# Tuning a helical minibinder against a CHC2 zinc finger protein

The target was a zinc finger CHC2-type domain-containing protein from Bacillaceae, possibly one domain of it. All structures and binding effects described here were computed, not measured.

Target sequence: MSKLGQAYTVLSFLKSEKIDYIFDGKQYVDFPCFNCGKKLTMDAVTTKWNCVHCREEGNIITLHRFLHSKPSNAKKYKIYNPKRELSSIIGKLERTAAKYHDDGLLALADRIEDLIDYYKKCPSP

Starting binder: GEEEEREIKELAARTSELLLHYFLEIKQKYPSEEGLEIFMRLYRTVRSIVLDFAELYDVDKARIIAAGVDLLHRNFMEDREERRRRQ

Folding the sequences together gives this model.
Amino acid sequence: MSKLGQAYTVLSFLKSEKIDYIFDGKQYVDFPCFNCGKKLTMDAVTTKWNCVHCREEGNIITLHRFLHSKPSNAKKYKIYNPKRELSSIIGKLERTAAKYHDDGLLALADRIEDLIDYYKKCPSP
Amino acid sequence: GEEEEREIKELAARTSELLLHYFLEIKQKYPSEEGLEIFMRLYRTVRSIVLDFAELYDVDKARIIAAGVDLLHRNFMEDREERRRRQ
């Protein structure tokens, strides 16, 4: 993946999350900080970002996690648990695969189940 | 049809998102040096599954997530190299 191709991938991510960004046309993108609303700057090539006001920093992975792990939702309704959610969606994948006779989708569901089973048996560090 | 495509794309996107969150949770349990093999297995498996969702069903969010998983792997290897240089 070229540096330019990676930058466009980051911009596509921001657009898919409906984030209003300002791209300098080359490498840096600014958008409202998810925590304080002030300017957050991301290097679209490395995906590293920081907000000098909050003194938060991270990368595209941690940004995605923050956007989809809202503390108010977790505190008000139920504890967010990615393992539990994955176990639930495996059933949906299997039912959808059966509905549309999609063997590829079923195979993917099986691989996800195998992944979860492997890490269920791993000892705690 | 279009209903089938939409339904599968939505599931693939959500599943890829959940795989990313799971990846991050497991990564936090296994510090880089002692958990290298565990982390590398996680990386290869999650990346492979998310890429298959992206390619088989043309799901942009899965492509973005796969790229993010690749970058996290790179960050992990860079951090590991930096710690080894300090030792």

The 87-residue binder had three helices. The first two lay against the target's C-terminal helices, burying residues such as target Leu86, Ile89 and Ile112. The third reached toward target Thr9, Thr47 and Ile61. Each mutant altered the binder and was compared with the parent sequence, the best design so far.

## 1. Lys29Ile and Arg41Phe

Binder Lys29 rested against target Pro125, and Arg41 against target Tyr118. With both replaced, predicted binding was much weaker. The new residues kept those partners, though binder Tyr30 lost target Pro125. These peripheral sites may suit flexible, charged side chains better than hydrophobic ones.

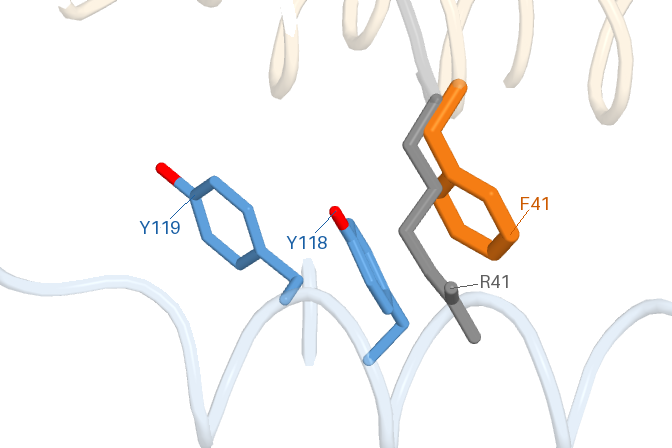
Arg41Phe beside target Tyr118 and Tyr119, with the old side chain gray, the new one orange and target residues blue. Each close-up shows one of several predicted models, with close polar atoms joined by dashes; the description keeps to bonds found in a majority of the models.

## 2. Ile8Glu and Tyr30Phe

Binder Ile8 touched target Tyr100, while Tyr30 met target Pro125 and hydrogen-bonded to the Pro123 backbone. The result was a large predicted loss, and the complex could not be modelled reliably. Burying a charge or removing the tyrosine hydroxyl could each have been responsible.

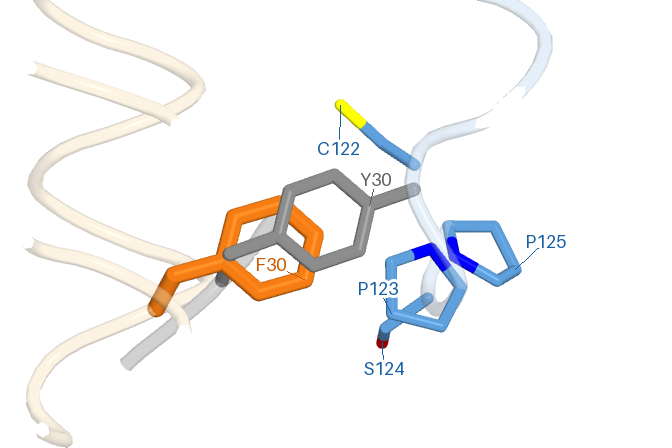
Tyr30Phe near target Cys122, Pro123, Ser124 and Pro125.

## 3. Glu17Arg and Ile49Leu

Binder Glu17 lay against target His64, and Ile49 against target Arg111 and Ile112. Predicted affinity was far lower. Leu49 kept the same neighbors, but Arg17 turned to target Tyr80, and binder Glu7 and Ile8 lost their packing with target Tyr100. Charge reversal or altered branching may have unsettled the first helix.

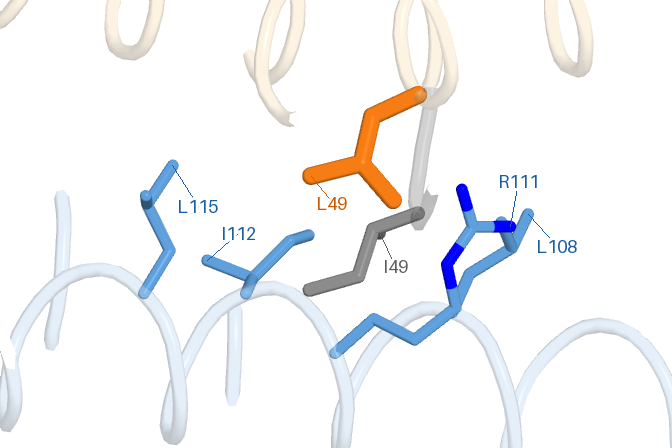
Ile49Leu among target Leu108, Arg111, Ile112 and Leu115.

## 4. Glu25Asn and Tyr30Ser

Binder Glu25 touched target Pro82, and Tyr30 held the target's tail at Pro123 and Pro125. This mutant was a much poorer predicted binder. The binder shifted, Asn25 found no lasting partner, and Ser30 only grazed target Pro125. Serine was probably too short to replace tyrosine, though Asn25 may have contributed.

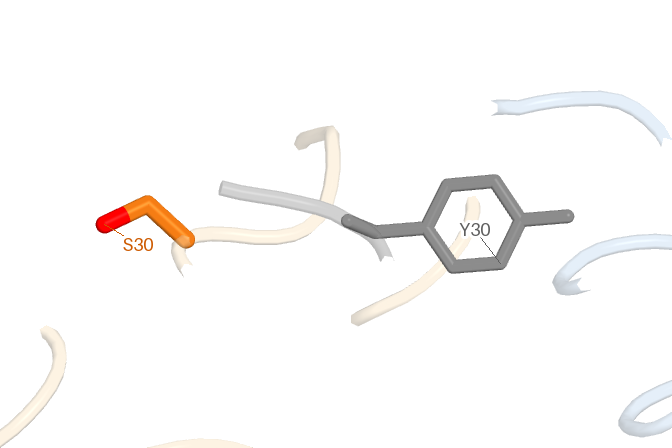
Tyr30Ser, with the old binder overlaid on the new pose and no target residue close enough to draw.

## 5. Tyr22Gln and Lys61Arg

Binder Tyr22 nestled among target Pro82, Lys83, Leu86 and Leu115, while Lys61 skimmed target Glu17, His64 and His68. Predicted binding was weaker. Arg61 gained a salt bridge to target Glu17 and hydrogen bonds to Ser16 and His64, but Gln22 touched only target Leu86 and Tyr119. Losing the aromatic ring likely outweighed the new polar bonds.

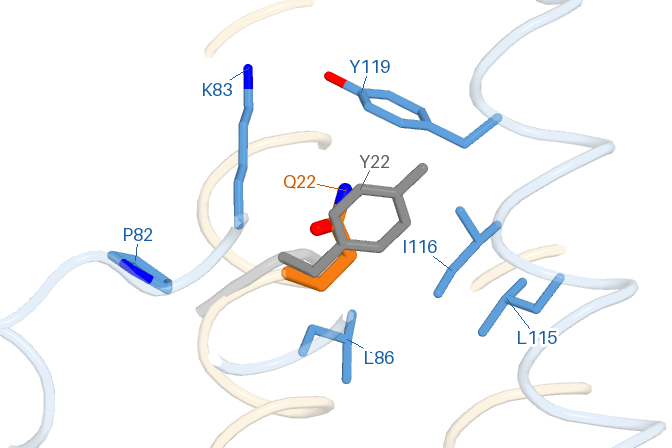
Tyr22Gln with target Pro82, Lys83, Leu86, Leu115, Ile116 and Tyr119.

## 6. His21Asn and Leu71Gln

Binder His21 hydrogen-bonded to target Tyr80 and touched Pro82, and Leu71 met target Gln6 and Thr47. Predicted affinity was about the same, and the parent sequence stayed. Asn21 preserved the hydrogen bond, while Gln71 made no consistent contact, suggesting that Leu71 had contributed little.

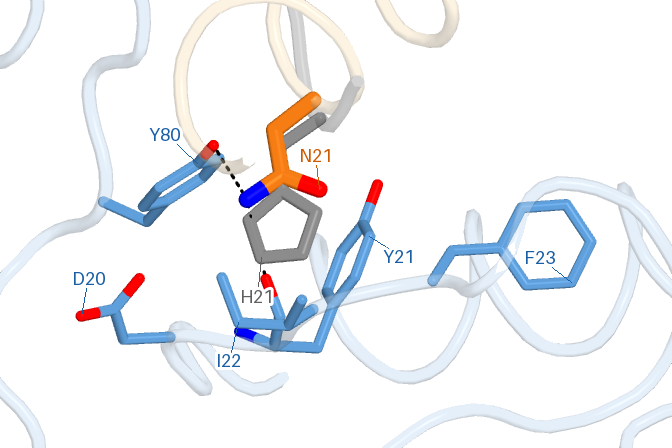
His21Asn near target Tyr80 and Asp20 through Phe23, with the old binder overlaid on the new pose.

## 7. Glu3Gln and Arg41Leu

Binder Glu3 brushed target Tyr100, and Arg41 leaned on target Tyr118. Predicted binding was far weaker, with no dependable placement of the binder. A hydrophobic residue at 41 had again accompanied a loss, hinting at a preference for arginine, though neither substitution was tested alone.

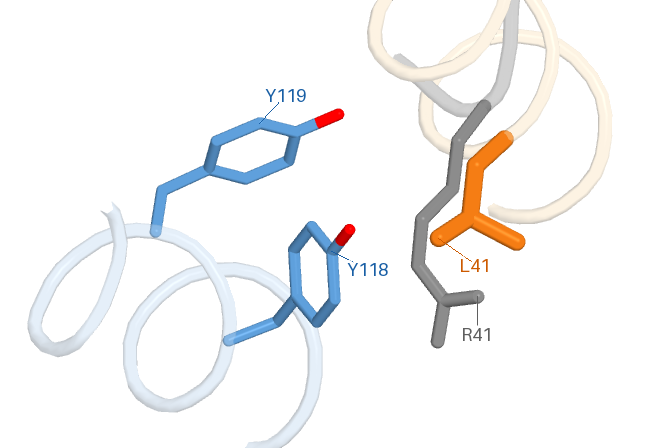
Arg41Leu beside target Tyr118 and Tyr119, with the mutant overlaid on the earlier pose.

## 8. Glu3Pro and Leu19His

Binder Glu3 sat at the fringe of target Tyr100, whereas Leu19 fitted against target Leu86 and Ile112. The pair brought a large predicted loss and left the binder's position uncertain. Polar histidine probably suited that oily patch poorly, and proline may have disturbed the start of the helix.

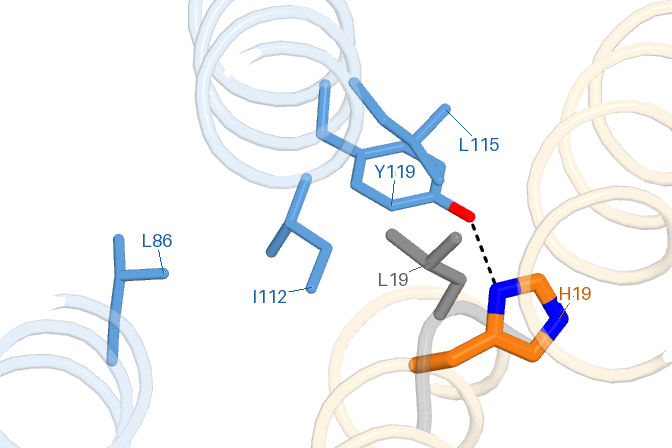
Leu19His facing target Leu86, Ile112, Leu115 and Tyr119.

## 9. Glu3Val and Leu72Pro

Binder Glu3 made glancing contact with target Tyr100, and Leu72 rested on target Ile61. Predicted affinity was much lower. In a shifted pose, Val3 reached target Thr96, Tyr100, Asp102 and Leu105, but binder Glu4 and Glu7 let go of Tyr100. Pro72 had no stable partner and, lacking a backbone NH, plausibly distorted the third helix.

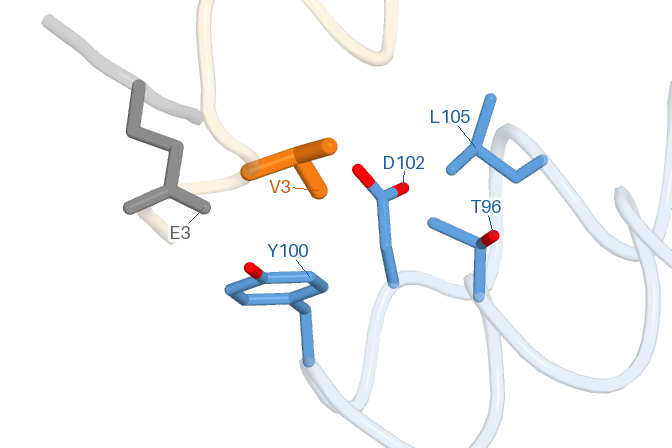
Glu3Val with target Thr96, Tyr100, Asp102 and Leu105, the old binder overlaid on the new pose.

## 10. Thr45Ile and Phe53His

Binder Thr45 touched target Leu115, and Phe53 sat among target Leu93, Leu108 and Ile112. This was a far poorer predicted binder, with no trustworthy model of the complex. A polar ring among three aliphatic residues seemed the likelier cause, although the bulkier Ile45 could also have interfered.

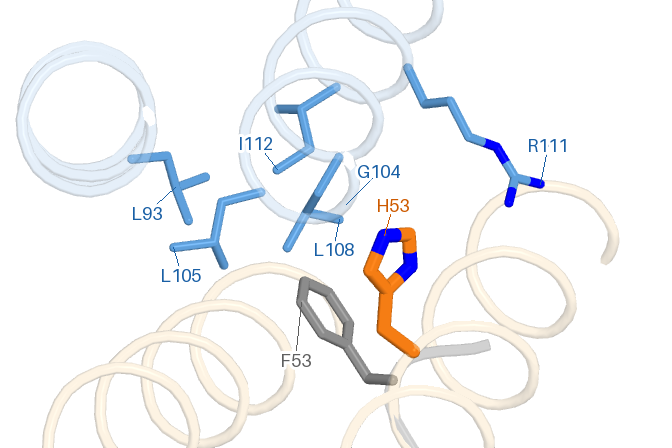
Phe53His surrounded by target Leu93, Gly104, Leu105, Leu108, Arg111 and Ile112.

## 11. Glu7Lys and Ile8Leu

Binder Glu7 formed a salt bridge with target Lys99 and a hydrogen bond with Tyr100, which Ile8 also touched. Predicted binding was much weaker. Leu8 still met target Tyr100, but Lys7 made no persistent contact. Swapping attraction to target Lys99 for repulsion was the probable cause.

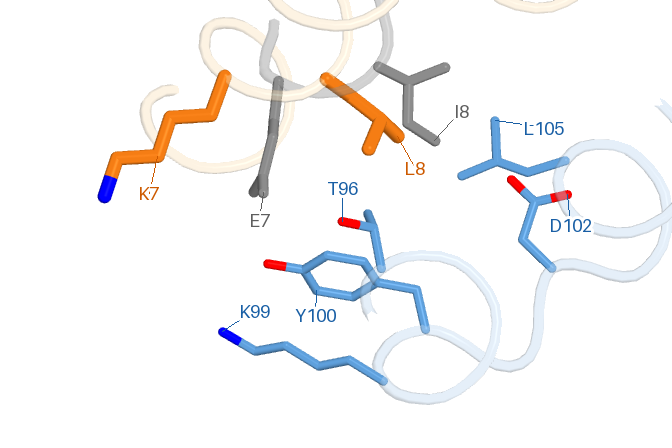
Glu7Lys and Ile8Leu near target Thr96, Lys99, Tyr100, Asp102 and Leu105.

## 12. Glu25Ser and Ile65Thr

Binder Glu25 lay against target Pro82, and Ile65 grazed target His64. Predicted affinity was higher, and this mutant became the parent sequence. Ser25 only brushed target His64, and Thr65 target Tyr8. Elsewhere, binder Glu17 left target His64 to hydrogen-bond with Tyr8 and Ser12. The smaller side chains may have let the binder settle against the target's first helix, but neither could be credited alone.

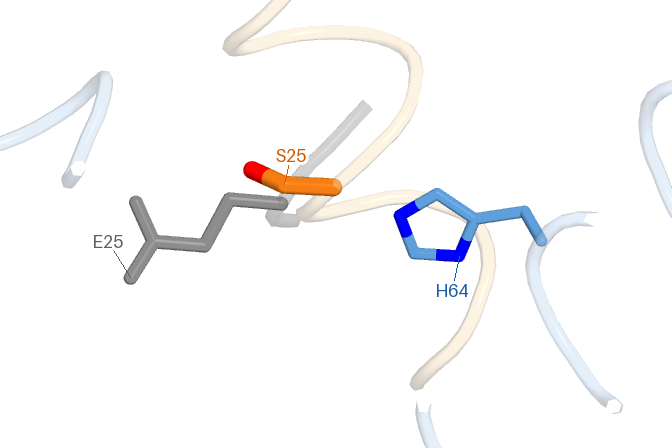
Glu25Ser near target His64, with the old binder overlaid on the new pose.

## 13. Ile26Glu and Ile49Leu

Binder Ile26 touched target Tyr119, and Ile49 met target Arg111 and Ile112. A large predicted loss followed. Glu26 hardly reached target Tyr119, suggesting that the ring favored a nonpolar partner. Leu49 kept its contacts, but had now appeared in two heavy losses, so its shape may also have mattered.

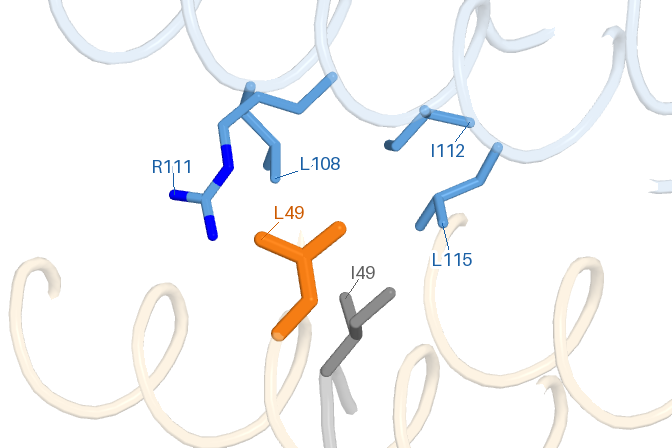
Ile49Leu among target Leu108, Arg111, Ile112 and Leu115, with the old binder overlaid on the new pose.

## 14. Ile64Glu and Asn75Ala

In the new parent sequence, binder Ile64 touched target Met1, Gly5 and Tyr8, while Asn75 hydrogen-bonded to target Thr47 and Asn59. Predicted binding was essentially unchanged, and neither mutation was kept. Glu64 skimmed target Gly5 and Tyr8. Ala75 retained a backbone hydrogen bond to target Asn59 and met Ile61, perhaps offsetting the lost contacts.

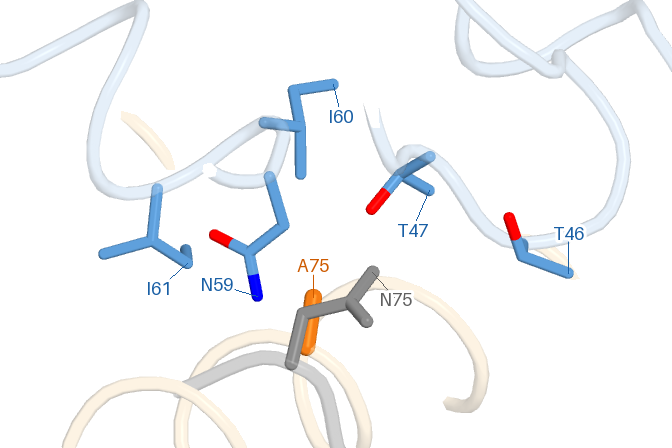
Asn75Ala with target Thr46, Thr47, Asn59, Ile60 and Ile61.

## 15. Lys27Met and Phe39Tyr

Binder Lys27 rested against target Ile61, and Phe39 had no regular target partner. This was a better predicted binder and became the parent sequence. Met27 only grazed target Ile61 and Tyr39 still lacked a partner, so their contacts did not explain the gain. The effect may have been indirect: binder Tyr22 reached target Ile116, and Tyr30 hydrogen-bonded to the target's Cys122 backbone.

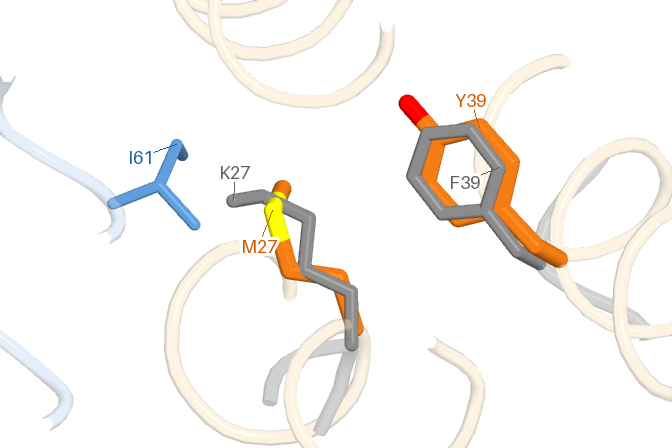
Lys27Met and Phe39Tyr, with target Ile61.

## 16. Tyr57Trp and Phe76Lys

Binder Tyr57 hydrogen-bonded to target Asp102 and the Leu105 backbone, and Phe76 covered target Ile61. Predicted affinity was lower. Trp57 kept the Asp102 bond and touched target Gly104, Leu105 and Leu108, but lost the backbone bond. Lys76 scarcely reached target Ile61, and neighboring binder Asn75 lost hydrogen bonds. Either site could have accounted for the decline.

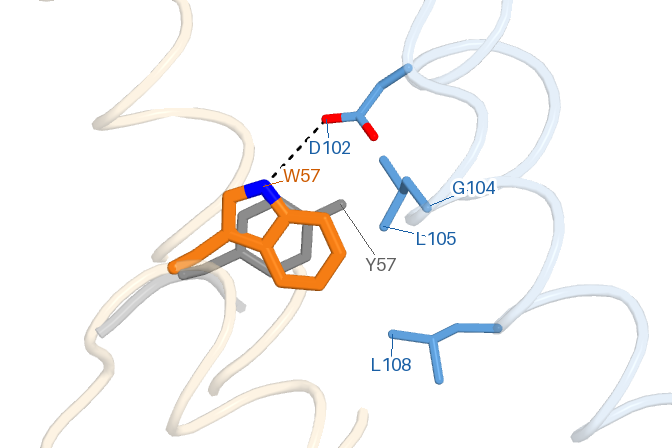
Tyr57Trp beside target Asp102, Gly104, Leu105 and Leu108.

## What this target wants from a binder

The best design was mutant 15, carrying Glu25Ser, Lys27Met, Phe39Tyr and Ile65Thr. Its predicted binding was much stronger than that of the starting design, and its interface was modelled with confidence.

Final binder: GEEEEREIKELAARTSELLLHYFLSIMQKYPSEEGLEIYMRLYRTVRSIVLDFAELYDVDKARITAAGVDLLHRNFMEDREERRRRQ

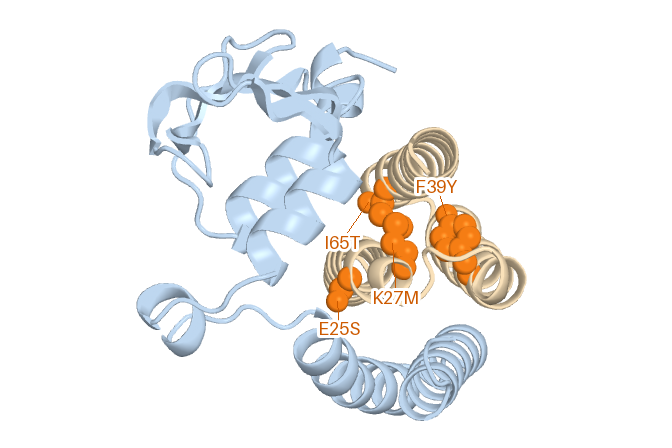
The final complex, with the target pale blue, the binder pale orange and side chains that differ from the start as orange spheres.

Because mutations came in pairs, preferences at single positions remained inferences. The predictions favored a nonpolar center, with binder Leu19, Tyr22, Ile49 and Phe53 covering target Leu86, Leu93, Leu108, Ile112 and Leu115, and binder Ile8 and Ile26 against target Tyr100 and Tyr119.

Around that center, they favored acidic binder residues at 7, for target Lys99, and at 17, for target Tyr8 and Ser12. Tyrosines at binder 30 and 57 offered both packing and hydrogen bonds to the target backbone, while Arg41 beside target Tyr118 and Phe76 over target Ile61 appeared worth keeping. Small polar residues suited binder 25 and 65 when introduced together, as did the pairing of Met27 with Tyr39. Binder positions 21, 64, 71 and 75 looked more tolerant.

The predictions argued against polar residues in the center, charge reversal at binder 7 or 17, hydrophobic replacements for Arg41, leucine at 49 and proline within a helix.